The target was CcmG1, from Bacteroidota.

Target sequence: MKQLRHLLFAAAFAVSGFSSAQTGAVEGLNVGNIAPEIAMQNPNGDTIRLSSLRGKLVLIDFWASWCGPCRMENPNVVKAYKKYKDSFFTNGDGFVVFNVSLDREGGKEAWKSAIAKDSLNWPYHVSDLKWWQNAAAQKYQVYSIPTNVLIDENGIIVAKNLRGASLDKALEMQLDKDPESIRKKEKLREEKAKEAGKKKKKTGTAKKATTAPVKEAVKQDKQ

Starting minibinder sequence: KLLKKIKKIFKEILPPALERIKQVLKRAKENPEEISEETAIEKIKTILKQAKGEFFFEVKKLL

Backbone model:
């Protein structure tokens, strides 16, 4: 009885450890690690989770409305977003930006104003309004801003601190260049779009976003 | 008075910067292969430059 309990306990511990090793990358802050989860509210109070963006290349961008160098870099991020948002990558379908703001309590309006003024037209904007005590910034060990991390479709860190031309180069390096692979990904994207359209029709007659990020950020060049 | 408000801004900005500097120094001590002395100094310079920018951003609101 006693030896059986110790054996079961040891087996359970060993299985847990083995399962962690077999699931691939370990959570951490280095290239090759799984980026830690971020779950934080957008300006409307809705919680957005970093993990909801699996399948895409994601730039996690730590910034703030009061950060001059961040504001100067934002046009480069917008340019990359417009260029790559619909690209196929070897390790992701599409590109999005996930902004974590280190604005303070009482800085919510400055935060929203900066998003608008800098044309950060995508929905993934989060903050806890805790300045340098921001929970994600603490978890990611962010000592200064701007700071960013690029993650792939599985949340694996592929690059860090991409600025200016480095951002474009890193995204270019991830592009899928195999025509057959691209055709397969195009078909899959089209199938997902049809499925989302079916759910939109079935769930209501009003325009209902089937994904949270399609608000105004894409704008789609309708004009 | 304006000077009193400027002193208050300084007192708010400096402690978080010092805390980040302490964290850099702690990690450099614990992980010398990852964070050399030279790298730690550059991180500290960046933190101080950031704090300076924050300070003047707040001061400009008063003027």
């Amino acid at each position: 009885m006693k030896q059986l309990r110790h054996l079961l306990f040891a087996a359970a511990f060993a299985v847990s450890g083995f399962s962690s090793a077999q699931t691939g990358a370990v959570e951490g802050l280095n290239v090759g690690n799984i980026a830690p989860e971020i779950a934080m509210q957008n300006p409307n109070g809705d919680t957005i989770r970093l993990s909801s963006l699996r399948g895409k290349l994601v730039l996690i961008d730590f910034w703030a409305s009061w950060c001059g160098p961040c504001r100067m870099e934002n046009p480069n991020v917008v340019k990359a977003y417009k260029k790559y948002k619909d690209s196929f990558f070897t390790n992701g379908d599409g590109f999005v930006v996930f902004n974590v703001s280190l604005d303070r309590e009482g800085g919510k309006e400055a935060w929203k104003s900066a998003i608008a003024k800098d044309s950060l037209n995508w929905p993934y904007h989060v903050s806890d309004l805790k300045w340098w005590q921001n929970a994600a910034a603490q978890k990611y060990q962010v000592y200064s801003i701007p700071t960013n991390v690029l993650i792939d479709e599985n949340g694996i860190i592929v690059a860090k601190n991409l600025r200016g031309a480095s951002l474009d180069k890193a995204l270019e390096m991830q592009l899928d260049k195999d025509p057959e692979s691209i055709r397969k990904k195009e078909k899959l994207r089209e199938e997902k779009a049809k499925e989302a359209g079916k759910k939109k029709k079935k769930t209501g007659t009003a325009k209902k976003a089937t994904t949270a990020p399609v608000k105004e950020a894409v704008k789609q060049d309708k004009q | 008075k304006l000077l009193k408000k400027i002193k208050k801004i300084f007192k708010e900005i400096l402690p978080p910067a010092l805390e980040r500097i302490k964290q850099v120094l702690k990690r450099a001590k614990e992980n010398p292969e990852e964070i050399s002395e030279e790298t730690a100094i550059e991180k500290i310079k960046t933190i101080l430059k950031q704090a300076k920018g924050e300070f003047f951003f707040e001061v400009k609101k008063l003027l």

All structures and binding outcomes described here were predicted by computation, and none was measured.

## Mutant 1: p.Gln50Phe

Gln50, in the binder's second helix, lay against target Trp132 and Ile145 and hydrogen-bonded to the latter's backbone. In silico, the affinity of p.Gln50Phe declined steeply relative to the starting design, which remained the incumbent. No reliable bound structure emerged. A phenyl ring cannot form that hydrogen bond, and it may also have been too bulky.

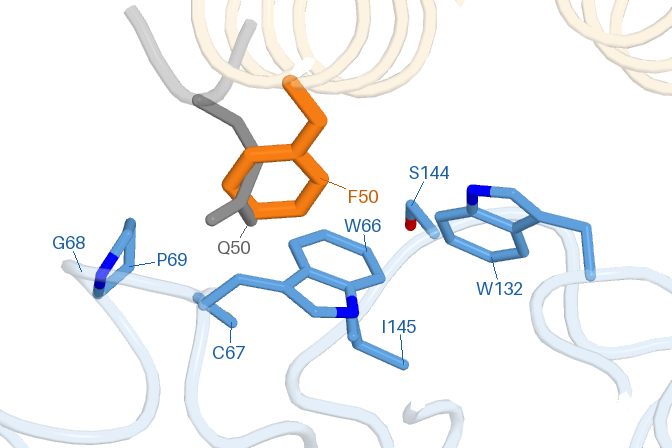
The p.Gln50Phe swap, with the old side chain gray, the new one orange, and target residues including Trp66, Trp132 and Ile145 blue. Dashes in these pictures mark polar contacts in a single prediction; some don't hold up in repeat predictions, and the text doesn't count them.

## Mutant 2: p.Arg20Ile

Arg20, in the binder's first helix, rested on target Trp132 and Tyr143 and hydrogen-bonded to the tyrosine's backbone. In predicted binding, p.Arg20Ile greatly underperformed the incumbent and was discarded. Its placement on the target was uncertain. Short, branched and nonpolar, isoleucine probably could replace neither arginine's reach nor its hydrogen bond.

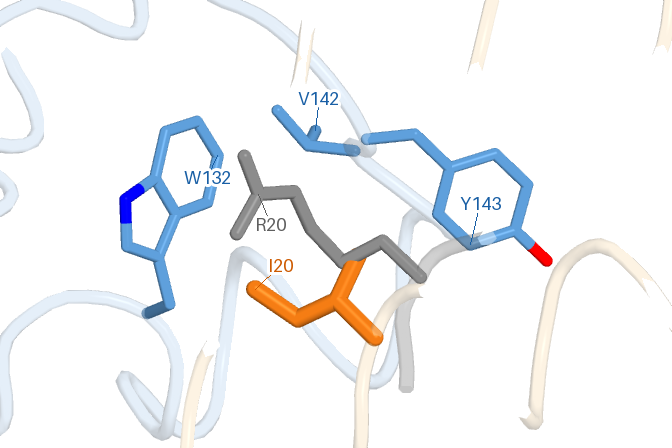
The p.Arg20Ile swap beside target Trp132, Val142 and Tyr143.

## Mutant 3: p.Lys43Leu

Lys43, in the binder's second helix, had no lasting contact with the target. With p.Lys43Leu, binding was expected to be better, and this mutant became the incumbent. Leu43 settled against target Tyr143, suggesting that a hydrophobic side chain covered the aromatic ring better than a flexible, charged one.

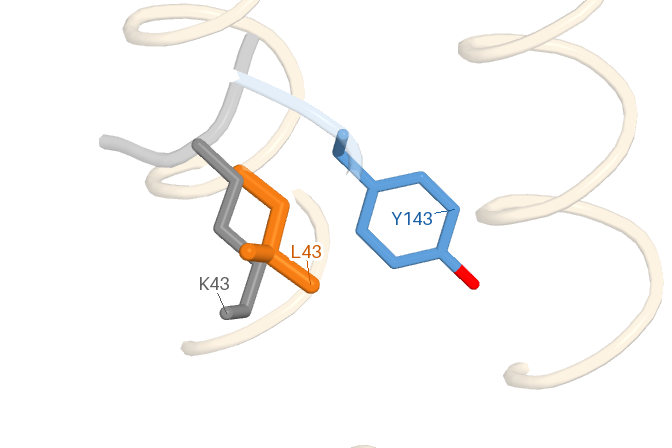
The p.Lys43Leu swap near target Tyr143.

## Mutant 4: p.Glu54Asp

Glu54, in the binder's second helix, touched target Trp66 and Trp132 and hydrogen-bonded to target Trp131 and Trp132. In p.Glu54Asp, the modelled interaction was severely weakened, and the incumbent stood. No dependable complex was obtained. Aspartate keeps the charge but is one methylene shorter, so in this sequence background it may have fallen short of the tryptophans' NH groups.

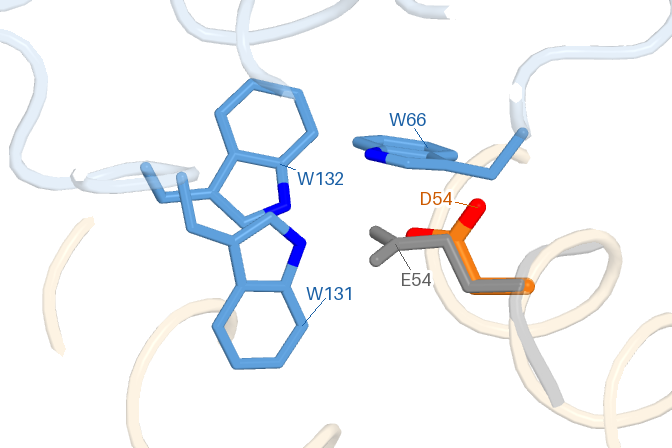
The p.Glu54Asp swap, overlaid on the earlier design's pose, with target Trp66, Trp131 and Trp132.

## Mutant 5: p.Gln23Ala + p.Leu43Tyr + p.Phe57Leu

In the binder's first helix, Gln23 grazed target Gln138 and Tyr143. In its second, Leu43 lay on target Tyr143 and Phe57 on target Trp66. The triple mutant's computed affinity declined, and it was set aside. Tyr43 and Leu57 kept the same partners, while Ala23 brushed only target Tyr143. Such similar contacts neither explained the loss nor singled out a swap.

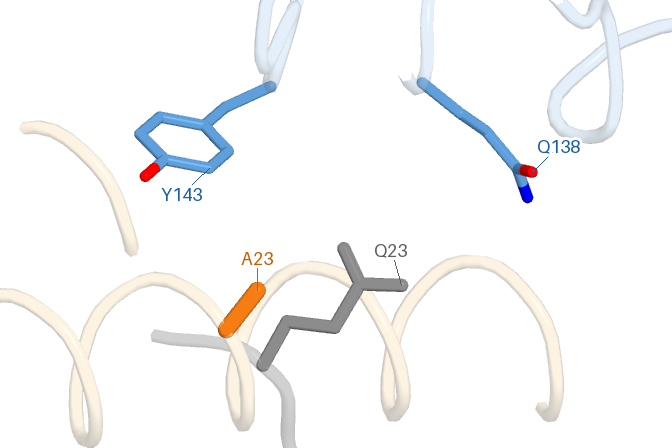
The p.Gln23Ala swap with target Gln138 and Tyr143.

## Mutant 6: p.Gln23Trp + p.Arg27Leu

Binder Gln23 lightly touched target Gln138 and Tyr143. One turn along, Arg27 leaned on target Gln141 and hydrogen-bonded to it and to target Tyr143. The mutant's predicted binding fell far short of the incumbent's, and neither swap was kept. It found no convincing binding position, perhaps through lost hydrogen bonds, crowding by the indole, or both.

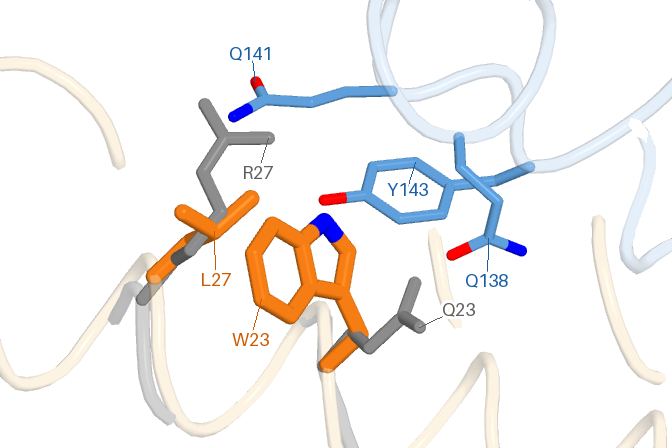
The p.Gln23Trp + p.Arg27Leu swaps, overlaid on the earlier design's pose, with target Gln138, Gln141 and Tyr143.

## Mutant 7: p.Glu54Val

This swap replaced binder Glu54, which engaged target Trp66, Trp131 and Trp132. With valine there, binding was expected to be much poorer, so the incumbent stayed. The complex could not be modelled with confidence. Valine's side chain accepts no hydrogen bonds and suits helices poorly, and either could have mattered.

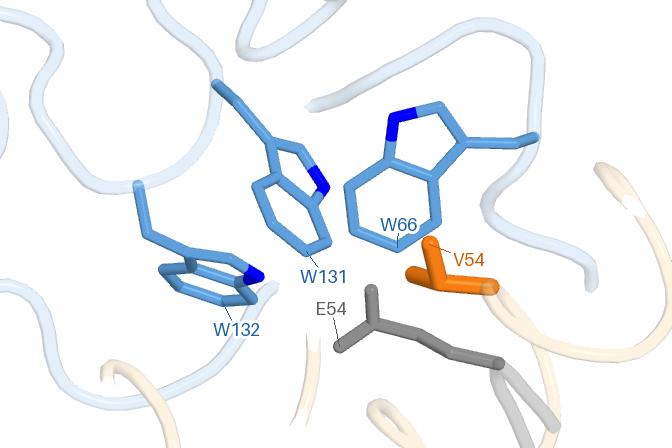
The p.Glu54Val swap among target Trp66, Trp131 and Trp132.

## Mutant 8: p.Arg20Ala + p.Glu34Ser

Binder Arg20 spanned target Trp132 and Tyr143, whereas Glu34, in the binder's loop, had no regular partner. In the double mutant, the predicted interaction was greatly weakened, and both swaps were dropped. No clear binding mode remained. Losing arginine's packing and hydrogen bond seemed the likelier cause, although the swaps were not separated.

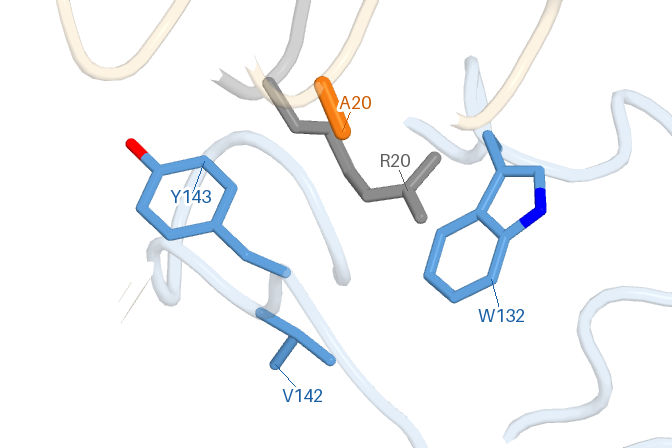
The p.Arg20Ala swap beside target Trp132, Val142 and Tyr143.

## Mutant 9: p.Glu54Asp + p.Glu58Lys

Binder Glu54 hydrogen-bonded to target Trp131 and Trp132, and Glu58, a turn further along, formed a salt bridge with target Arg104. In silico, affinity fell far below the incumbent's, and the mutant was rejected. Its contacts could not be assigned. Lys58 may have repelled target Arg104, but p.Glu54Asp alone had already been costly in this background.

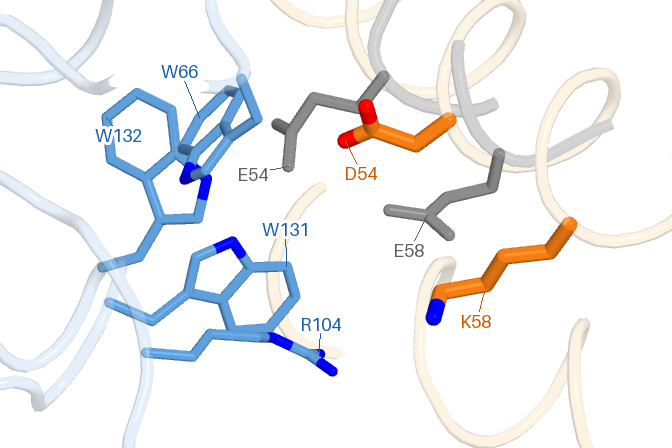
The p.Glu54Asp + p.Glu58Lys swaps with target Trp66, Arg104, Trp131 and Trp132.

## Mutant 10: p.Arg27Leu + p.Glu54Tyr

Binder Arg27 hydrogen-bonded to target Gln141 and Tyr143, as binder Glu54 did to target Trp131 and Trp132. In modelled binding, the mutant badly underperformed the incumbent, which was retained. Leu27 only skimmed target Tyr143. Tyr54 lay against target Trp66 and Trp131 and hydrogen-bonded to target Arg104, but these contacts apparently did not repay the bonds lost at the two sites.

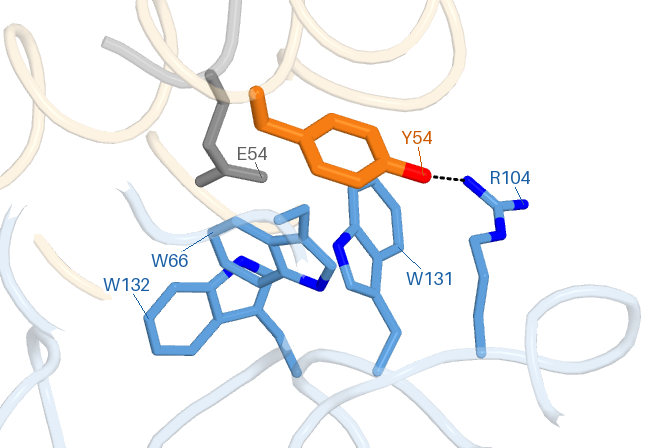
The p.Glu54Tyr swap among target Trp66, Arg104, Trp131 and Trp132.

## Mutant 11: p.Arg20Val + p.Ile47Val + p.Phe57Trp

Binder Arg20 engaged target Trp132 and Tyr143, while in the second helix Ile47 met target Tyr143 and Phe57 met target Trp66. With all three swapped, binding was predicted to be far poorer, and the incumbent held. No trustworthy structure resulted. Removing Arg20 was a plausible cause, given the earlier mutants, though the other swaps could have contributed.

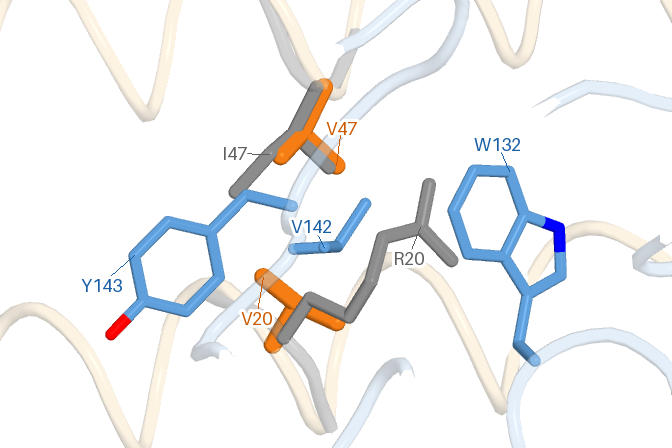
The p.Arg20Val + p.Ile47Val swaps, overlaid on the earlier design's pose, with target Trp132, Val142 and Tyr143.

## Mutant 12: p.Thr46Asn + p.Gln50Asn

In the binder's second helix, Thr46 brushed target Ser144. Binder Gln50 lay against target Trp132 and Ser144 and hydrogen-bonded to the backbone of target Ile145. In this mutant, the predicted interaction was strengthened, and both swaps joined Leu43 in the incumbent.

Asn46 still only grazed target Ser144. Asn50 kept glutamine's contacts, including the hydrogen bond, and also nestled against target Ile145. Elsewhere, binder Glu54 shifted its packing from target Trp132 to Trp131, binder Pro16 left target Trp132, and binder Arg27 stopped leaning on target Gln141. The shorter amide at position 50 may have fitted more closely while keeping the bond that phenylalanine could not make, but neither swap was tested alone.

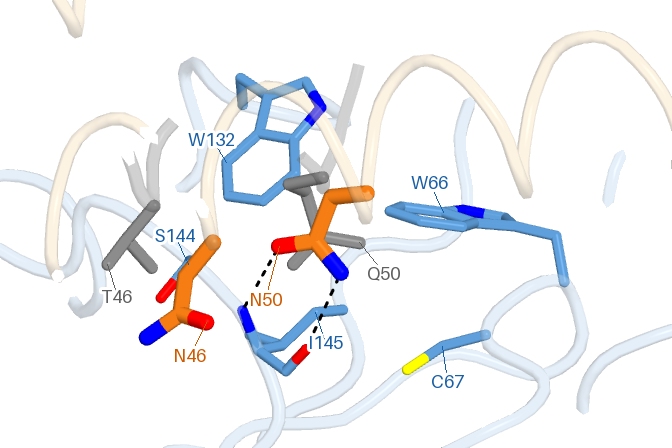
The p.Thr46Asn + p.Gln50Asn swaps near target Trp66, Trp132, Ser144 and Ile145.

## Mutant 13: p.Pro16Ala + p.Thr39Glu + p.Glu54Asp

Pro16, in the binder's first helix, rested on target Trp131, and Thr39, in the second, had no consistent contact. Binder Glu54 touched target Trp66 and Trp131 and hydrogen-bonded to target Trp131 and Trp132. In silico, affinity improved over the incumbent, and all three swaps were carried forward.

Ala16 stayed on target Trp131, and Glu39 found no stable partner. Asp54 kept the packing with target Trp66 and the bond to target Trp131, and gained a salt bridge to target Arg104. Binder Glu12, Gln23 and Glu58 gained packing against target Trp131, Tyr143 and Arg104, respectively, while binder Leu43 lost its contact.

The same aspartate had fared badly in mutants 4 and 9, so its effect evidently depended on context. Replacing proline may have relaxed the first helix, or the newly installed asparagines may have reseated the second. No single swap could be credited.

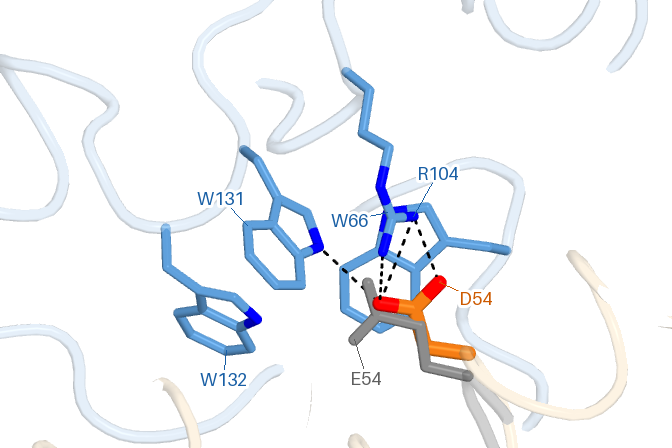
The p.Glu54Asp swap with target Trp66, Arg104, Trp131 and Trp132.

## Mutant 14: p.Glu34Gln + p.Asp54Pro + p.Glu58Asp

The binder's loop residue Glu34 made no lasting contact. Its Asp54 engaged target Trp66, Trp131 and Arg104, and its Glu58 paired with the same arginine. Predicted binding lagged far behind the incumbent's, and the mutant was discarded. Its bound position was unresolved. Proline removed a carboxylate and probably distorted the helix, while Asp58 may have lacked reach.

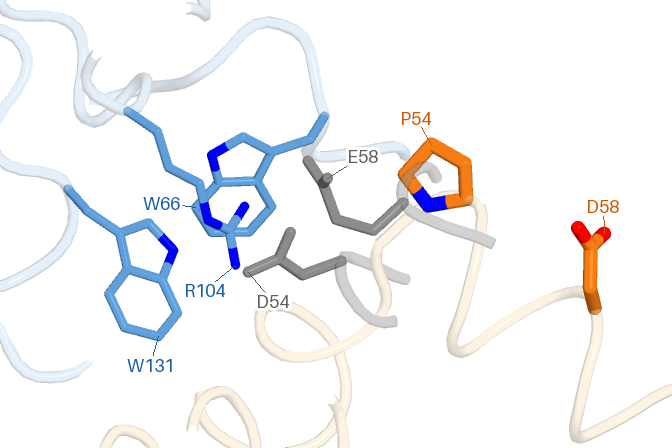
The p.Asp54Pro + p.Glu58Asp swaps, overlaid on the earlier design's pose, with target Trp66, Arg104 and Trp131.

## Mutant 15: p.Asn46Glu + p.Phe57Arg

Binder Asn46 grazed target Ser144, and binder Phe57 covered target Ser65 and Trp66. With both swaps made, binding was expected to be much poorer, so the incumbent remained. No credible complex emerged. Arginine may have been a poor substitute for a nonpolar ring against the tryptophan, although Glu46 could have shared the blame.

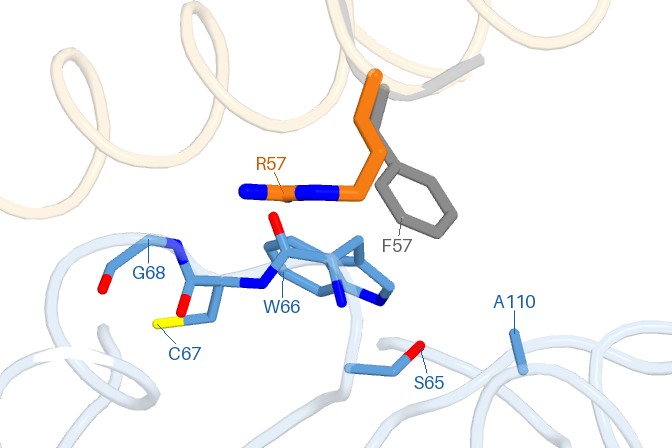
The p.Phe57Arg swap, overlaid on the earlier design's pose, near target Ser65, Trp66 and Ala110.

## Mutant 16: p.Arg20Trp + p.Phe57Tyr + p.Glu58Asp

Binder Arg20 engaged target Trp132 and Tyr143, binder Phe57 lay on target Ser65 and Trp66, and binder Glu58 paired with target Arg104. The modelled interaction was sharply weakened in this mutant, and none of its swaps was kept. It could not be placed reliably. Every mutant lacking Arg20 had behaved this way, suggesting that bulk could not replace the guanidinium group, though the other swaps clouded the inference.

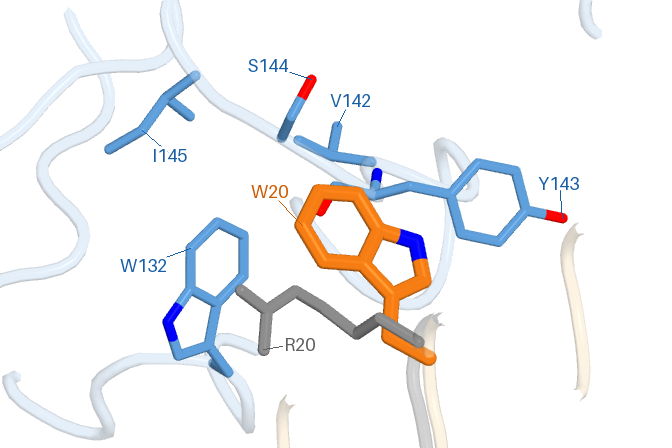
The p.Arg20Trp swap, overlaid on the earlier design's pose, near target Trp132, Tyr143 and Ile145.

## Mutant 17: p.Gln23Lys + p.Asn46Asp

Binder Gln23 rested on target Tyr143, and binder Asn46 skimmed target Ser144. In silico, the mutant's affinity declined relative to the incumbent, which was kept. Lys23 and Asp46 touched the same partners, so the contacts did not explain the loss. Placing charges at the interface may have carried a desolvation cost.

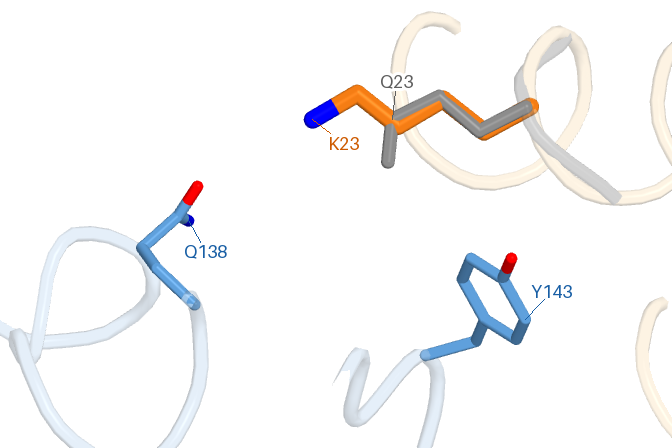
The p.Gln23Lys swap beside target Gln138 and Tyr143.

## What the target wanted from a binder

The best design was mutant 13, whose predicted binding was far better than that of the starting design. It carried p.Pro16Ala + p.Thr39Glu + p.Lys43Leu + p.Thr46Asn + p.Gln50Asn + p.Glu54Asp, and its interface was modelled with confidence.

Final sequence: KLLKKIKKIFKEILPAALERIKQVLKRAKENPEEISEEEAIELIKNILKNAKGDFFFEVKKLL

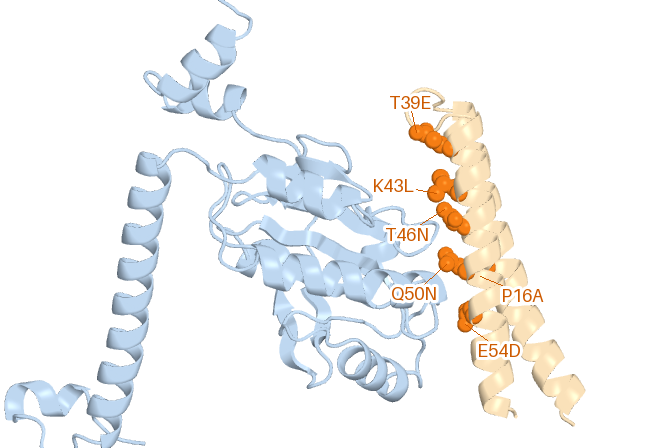
The whole final complex, with the target pale blue, the binder pale orange, and side chains that differ from the start as orange spheres.

The predictions favored a binder that covered the target's aromatic rings and anchored itself with well-placed polar groups. Binder Glu12, Ile13 and Ala16 lay on target Trp131, and binder Gln23, Val24, Arg27 and Ile47 surrounded target Tyr143. Phenylalanine at binder position 57 suited target Trp66. The apparent anchors were arginine at 20 and a compact amide at 50, bonded to the backbones of target Tyr143 and Ile145. Carboxylates at binder positions 12, 54 and 58 paired with target Arg104, and the one at 54 also bonded to target Trp131, its preferred length depending on the surrounding sequence.

The predictions disfavored replacing binder Arg20, putting a bulky ring at 50, or removing the acid at 54. Mutants that altered binder Gln23, Arg27, Phe57 or Glu58, or put an acid at 46, also lost ground, although those swaps were only tried alongside others.